The target was the DUF6894 domain-containing protein from Methylobacterium.

Target sequence: MAERYYFRLSSDGETIEDEVGVLAASIAQAEAEALVLIEEFRRAGELPDAGEGWRMEIHDGAGTVLRTLRLS

Starting minibinder sequence: SNKVISLKKVYEIIEKLISGDEKAAEEMREAVKDLLKKGLSPDAVRLAFYYMFKRLDKEGYSEEKEKFEKILEEVLEELKKEKEKQ

Here is the predicted structure of the unmutated complex.
């Protein structure tokens, strides 16, 4: 059964919430989709400077953080 | 983190732009201004809107994406210039 996973992009003091999220068969699939998105940002030159410490958190519907990925 | 951007609200603005709402570009400008007034950085605002632009591209709205990117960067530059005058 697919479940809904949510993305949160964050740095020190700032947060971007994707309240819609994605349907994925597993956290591993949701993570794969997040990594594709991060690479798309990188290829387009849209990532903030590496020193700003932006991360992408993947959490479930209960708010449990399951994965944390660096944006850069 | 007390400074939050909701992508659901960003998406609502973008839906109006896609539907041809004549005031949607101005609503985007006001939304960007409000976020900066709340203390969010231009980098955070860019990241939030670029996130949503990638969804537009995947949904087949690439021309709209390019138009919105131009509006975003114009607004950010205008507000930067206004702040420097103060």
């Amino acid at each position: 059964m697919a479940e809904r996973y949510y993305f949160r992009l964050s740095s020190d003091g700032e947060t971007i919430e994707d309240e819609v999220g994605v349907l994925a068969a597993s956290i591993a699939q949701a993570e794969a989709e997040a990594l594709v998105l991060i690479e798309e940002f990188r290829r387009a030159g849209e990532l903030p400077d590496a020193g700003e410490g932006w991360r992408m958190e993947i959490h479930d519907g209960a708010g449990t953080v399951l994965r944390t990925l660096r944006l850069s | 983190s007390n400074k939050v951007i909701s992508l659901k609200k960003v998406y609502e603005i973008i839906e109006k732009l896609i539907s041809g709402d004549e005031k949607a570009a101005e609503e985007m400008r006001e939304a960007v201004k409000d976020l900066l007034k709340k203390g969010l950085s231009p980098d955070a605002v860019r990241l939030a809107f670029y996130y949503m632009f990638k969804r537009l591209d995947k949904e087949g709205y690439s021309e709209e994406k390019e138009k919105f990117e131009k509006i975003l960067e114009e607004v950010l530059e205008e507000l930067k210039k206004e702040k420097e005058k103060q």

All structures and binding outcomes described here were computational predictions, and none was measured experimentally.

The first design combined K3->R and A44->L and was predicted to bind far worse than the starting binder. R3 added a salt bridge to target E14. In helix 3, A44 had rested against target E14 and W54, whereas L44 met L9, I16 and W54. The pose shifted, and binder L7 lost its hydrogen bond to target E19, suggesting that leucine crowded this site.

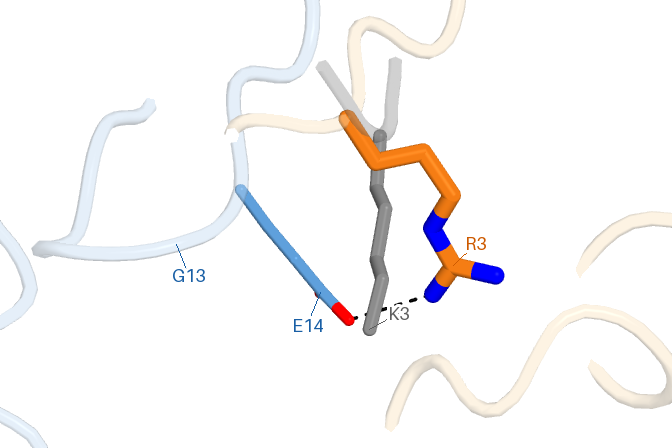
K3->R beside target G13 and E14, with the old side chain in gray, the new one in orange and target residues in blue. Only one of the repeated predictions is pictured each time, with dashes for its possible hydrogen bonds; the text follows the consensus of the predictions, so the two can differ.

With V4->I and K54->M, the binder was inferior to the start by the score. Position 4 only grazed the target in either form. Methionine at 54 still met target E40 and F41 but lost lysine's contact with L37 and its salt bridge to E46, so this acidic patch may have favored a positive charge.

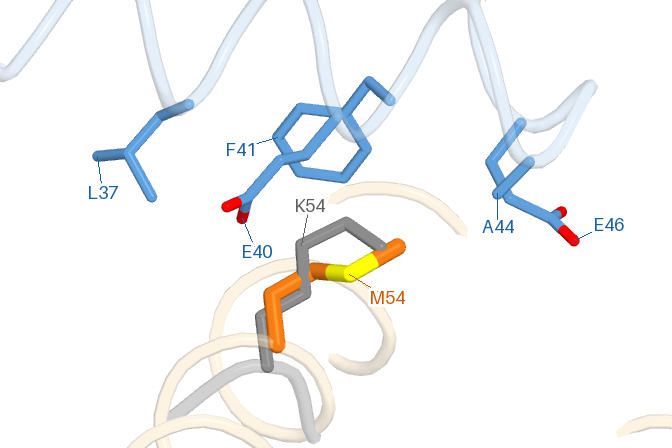
K54->M with target L37, E40, F41, A44 and E46.

A design carrying Y11->K and L40->N was predicted to bind better and became the current lead. In helix 1, K11 reached target V20, where tyrosine had made no lasting contact, while N40 largely withdrew from target E14. Lysine may also have suited the acidic surroundings, although neither change was tested alone.

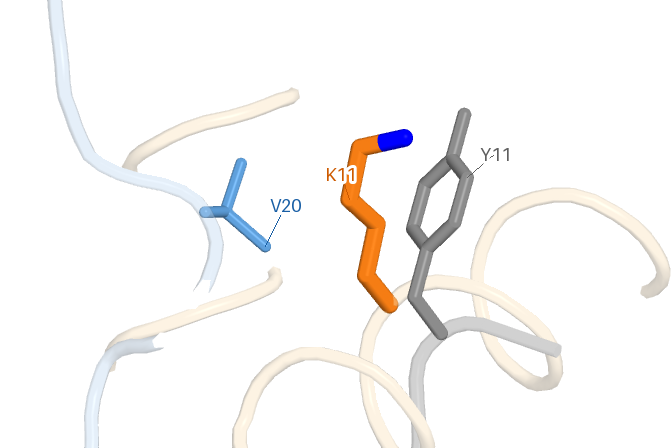
Y11->K beside target V20.

Adding Y50->K and Y51->I gave a design superior by the score, which took over as the current lead. Both positions lay in helix 3. K50 kept tyrosine's contacts with target F41 and E46 and formed a salt bridge to the latter. I51 retained target L9 and F41 and exchanged M56 for L37, plausibly a good fit for a compact aliphatic side chain. Binder K54 also gained a salt bridge to target E40.

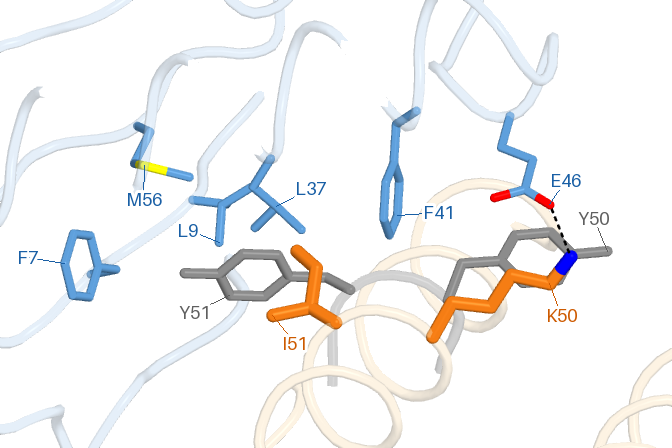
Y51->I and Y50->K with target F7, L9, L37, F41, E46 and M56.

K3->P, V4->T and G60->D together left predicted binding about level, and were not kept. P3 lost contact with target E14 but preserved the backbone hydrogen bond to T15. T4 lay closer against target T15 and E17, and loop position 60 stayed off the interface.

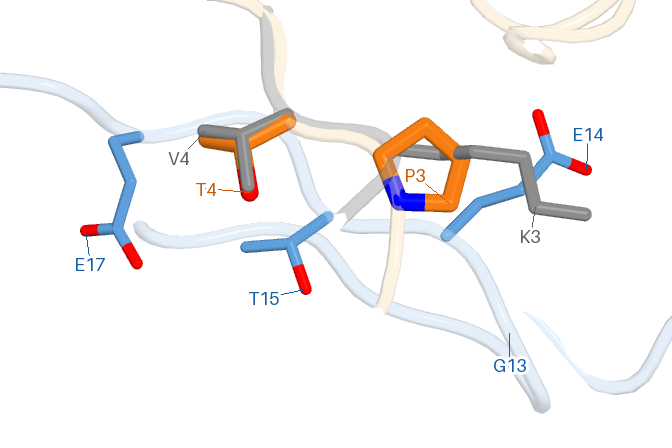
K3->P and V4->T near target G13, E14, T15 and E17.

The combination of D43->G, A44->L and R55->K was predicted to bind far worse. No reliable binding arrangement emerged, so new contacts could not be assigned. In the current lead, D43 touched target P48, A44 touched W54, and R55 lay against V22 while forming a salt bridge to D18. Crowding at 44, or a helix loosened by glycine, could have contributed.

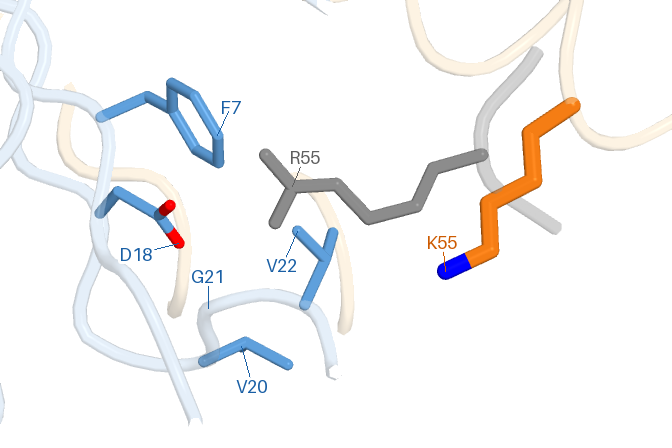
R55->K, with the variant overlaid on the earlier design's pose, near target F7, D18, V20, G21 and V22.

Next came I14->V, K50->Q and K58->P, a set predicted to bind better and carried forward as the current lead. Binder positions 14 and 58 made no stable target contact before or after. Q50 stayed against target F41 and traded the salt bridge with E46 for a hydrogen bond to its backbone. Binder Y61 also arrived at target F41 and hydrogen-bonded to E46, which may have outweighed the loss of I51's contacts with target L37 and F41.

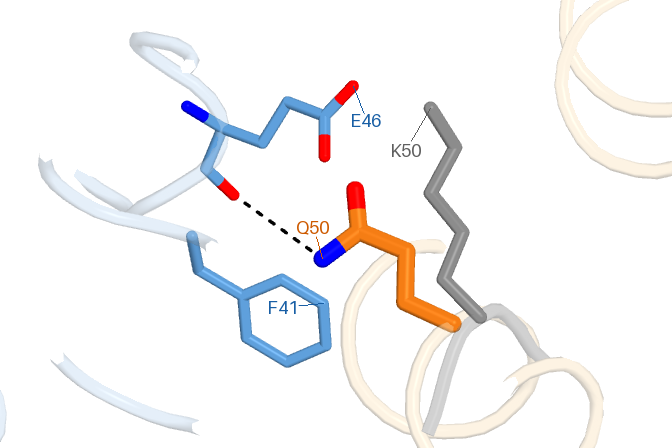
K50->Q with target F41 and E46.

The design with L7->M, R55->G and Y61->F was far inferior by the score. M7 reproduced leucine's contacts along target I16 to E19. However, G55 gave up target D18 and V22, and F61, lacking the hydroxyl, left F41 and E46. These two losses offered the likelier explanation.

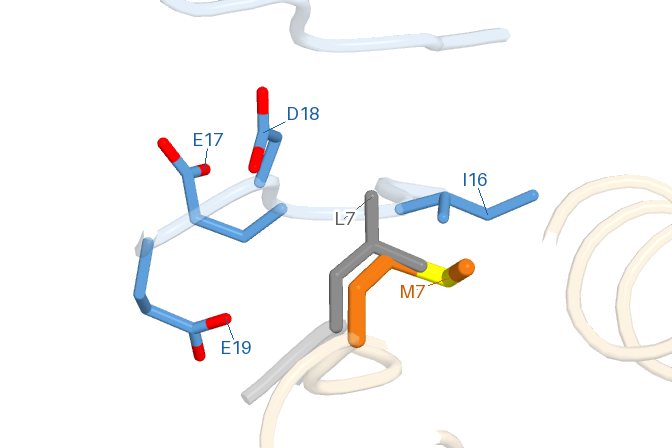
L7->M against target I16, E17, D18 and E19.

Predicted binding was essentially unchanged by K8->Y and K11->M, and the current lead stood. Y8 kept the backbone hydrogen bond to target E19 and also touched V20, while M11 met V20 as lysine had. Neither helix 1 position appeared to require a positive charge.

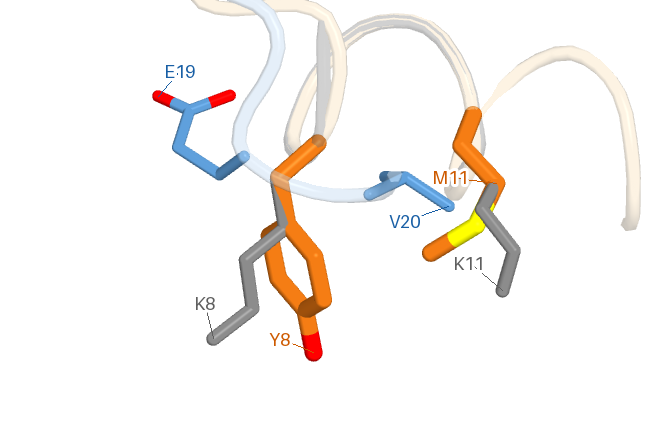
K8->Y and K11->M beside target E19 and V20.

When K3->H, S6->E and L47->E were combined, the binder was predicted to bind far worse. H3 kept only its backbone bond to target T15, and E6 replaced a hydrogen bond to target E19 with an encounter between like charges. L47 had nestled among target I16, P48, W54 and L71, but glutamate lost the last two. A carboxylate in this hydrophobic pocket was probably costly.

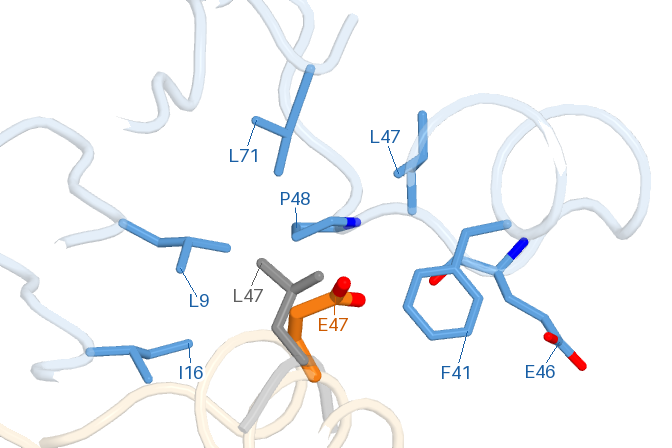
L47->E with target L9, I16, F41, E46, L47, P48 and L71.

S41->D with R55->H proved inferior by the score. The loop residue D41 kept the backbone hydrogen bond to target E14, but lost serine's side-chain bond and brought a negative charge near E52. H55 formed no salt bridge to target D18 and only brushed V22. Either change could have accounted for the decline.

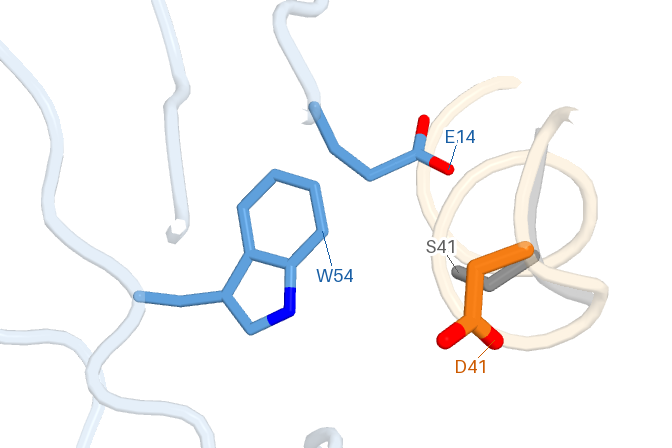
S41->D near target E14 and W54.

Predicted binding was also worse with K8->R, Q50->W and R55->V. R8 kept its backbone bond to target E19 while its side chain turned to V20. W50 covered target F41 and E46 without glutamine's hydrogen bond. V55 lost target D18 and V22, and the salt bridge from binder K54 to target E40 disappeared too, so added hydrophobic bulk at 50 apparently did not compensate.

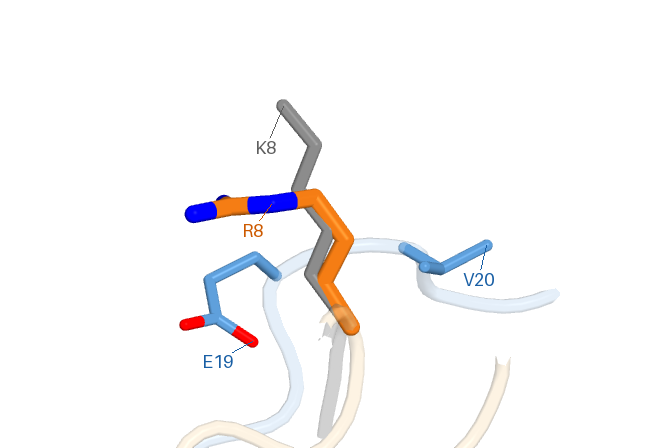
K8->R beside target E19 and V20.

A design bearing S6->R and K8->D scored about the same as the current lead and was set aside. R6 replaced serine's hydrogen bond to target E19 with a salt bridge, while D8 kept its backbone bond but placed a like charge beside that glutamate. The effects may have cancelled, or both may have been small.

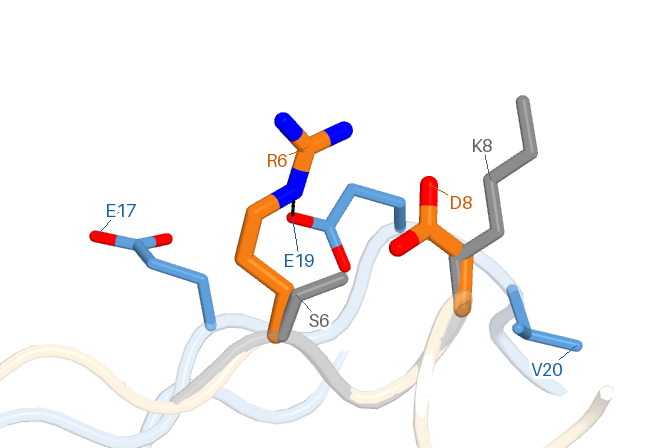
K8->D and S6->R with target E17, E19 and V20.

K3->L and E64->F made no appreciable difference to predicted binding and were not retained. L3 lost target G13 but still touched E14 and bonded to the T15 backbone. Position 64, in helix 4, remained clear of the target.

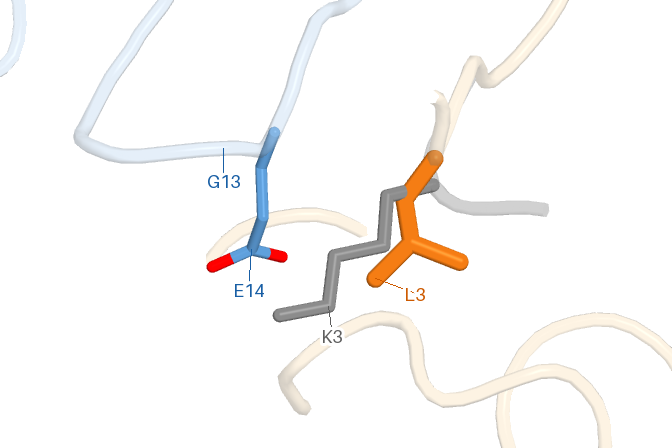
K3->L near target G13 and E14.

Combining K3->L with K11->V and N40->D gave a comparable score, leaving the current lead in place. L3 made backbone hydrogen bonds to target G13 and T15, and the shorter V11 scarcely reached V20. D40 brought a negative charge near target E14, which asparagine had only skimmed. These peripheral positions seemed tolerant.

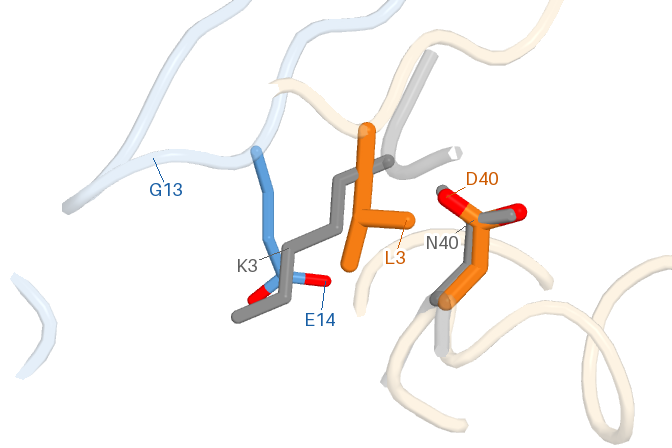
K3->L and N40->D near target G13 and E14.

The pair L7->F and A44->L was predicted to bind far worse. F7 kept leucine's backbone bonds but lost its side-chain contact with target E17. L44 touched target E14 and I16 as well as W54, while binder L47 lost target I16, W54 and L71. The bulk at 44 may have pushed L47 from its pocket, although the ring at 7 could also have contributed.

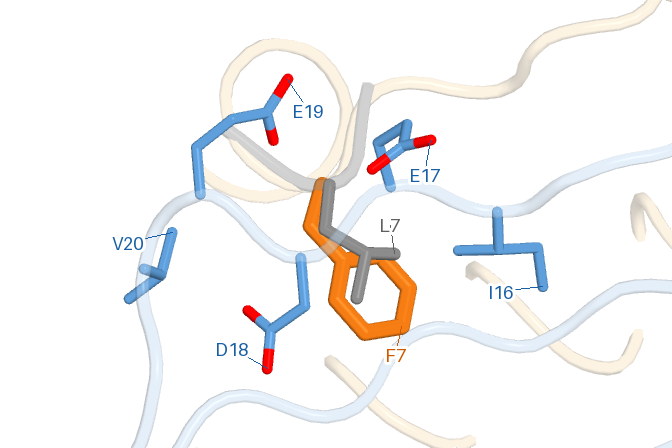
L7->F with target I16, E17, D18, E19 and V20.

L7->R together with S41->R was far inferior by the score. R7 hydrogen-bonded to the backbone of target F7 but no longer lay against I16 or E17. R41 formed salt bridges with target E14 and E52 and a hydrogen bond to S11. Meanwhile, binder R55 lost target D18 and V22. The new polar contacts apparently failed to repay these losses.

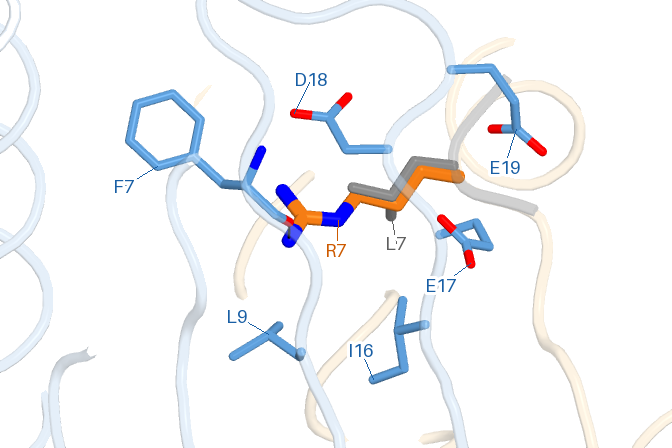
L7->R with target F7, L9, I16, E17, D18 and E19.

The best design overall was therefore the one completed by I14->V, K50->Q and K58->P. It differed from the start by Y11->K, I14->V, L40->N, Y50->Q, Y51->I and K58->P, and was predicted to bind far better, with a confidently modelled interface.

Final minibinder sequence: SNKVISLKKVKEIVEKLISGDEKAAEEMREAVKDLLKKGNSPDAVRLAFQIMFKRLDPEGYSEEKEKFEKILEEVLEELKKEKEKQ

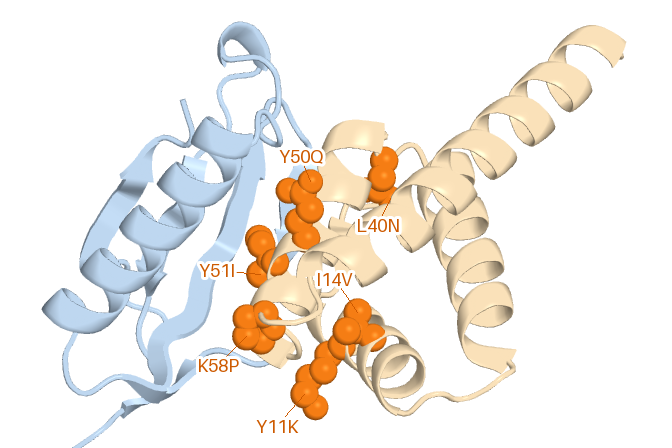
The final complex, with the target in pale blue, the binder in pale orange and side chains that differ from the start as orange spheres.

The predictions favored a binder whose residues 3 to 8 formed backbone hydrogen bonds along target T15, E17 and E19, with helix 3 covering the neighboring hydrophobic surface. That surface suited moderately sized aliphatic side chains: binder L7 against target I16, L47 among I16, P48, W54 and L71, and I51 against L9, with small alanines at 44 and 48. The acidic rim suited polar partners: binder S41 for target E14, Q50 and Y61 for E46, K54 for E40, and R55 for D18. Binder positions 3, 4, 8, 11 and 40 accepted varied side chains.

The predictions argued against leucine at 44, an acid at 47, a charge at 41, and replacing L7, K54, R55 or Y61. Because changes were always made in groups, these preferences remained inferences, best supported at 7, 44 and 55, where designs were repeatedly predicted to bind worse. Extra salt bridges did not rescue the score when established contacts were disturbed.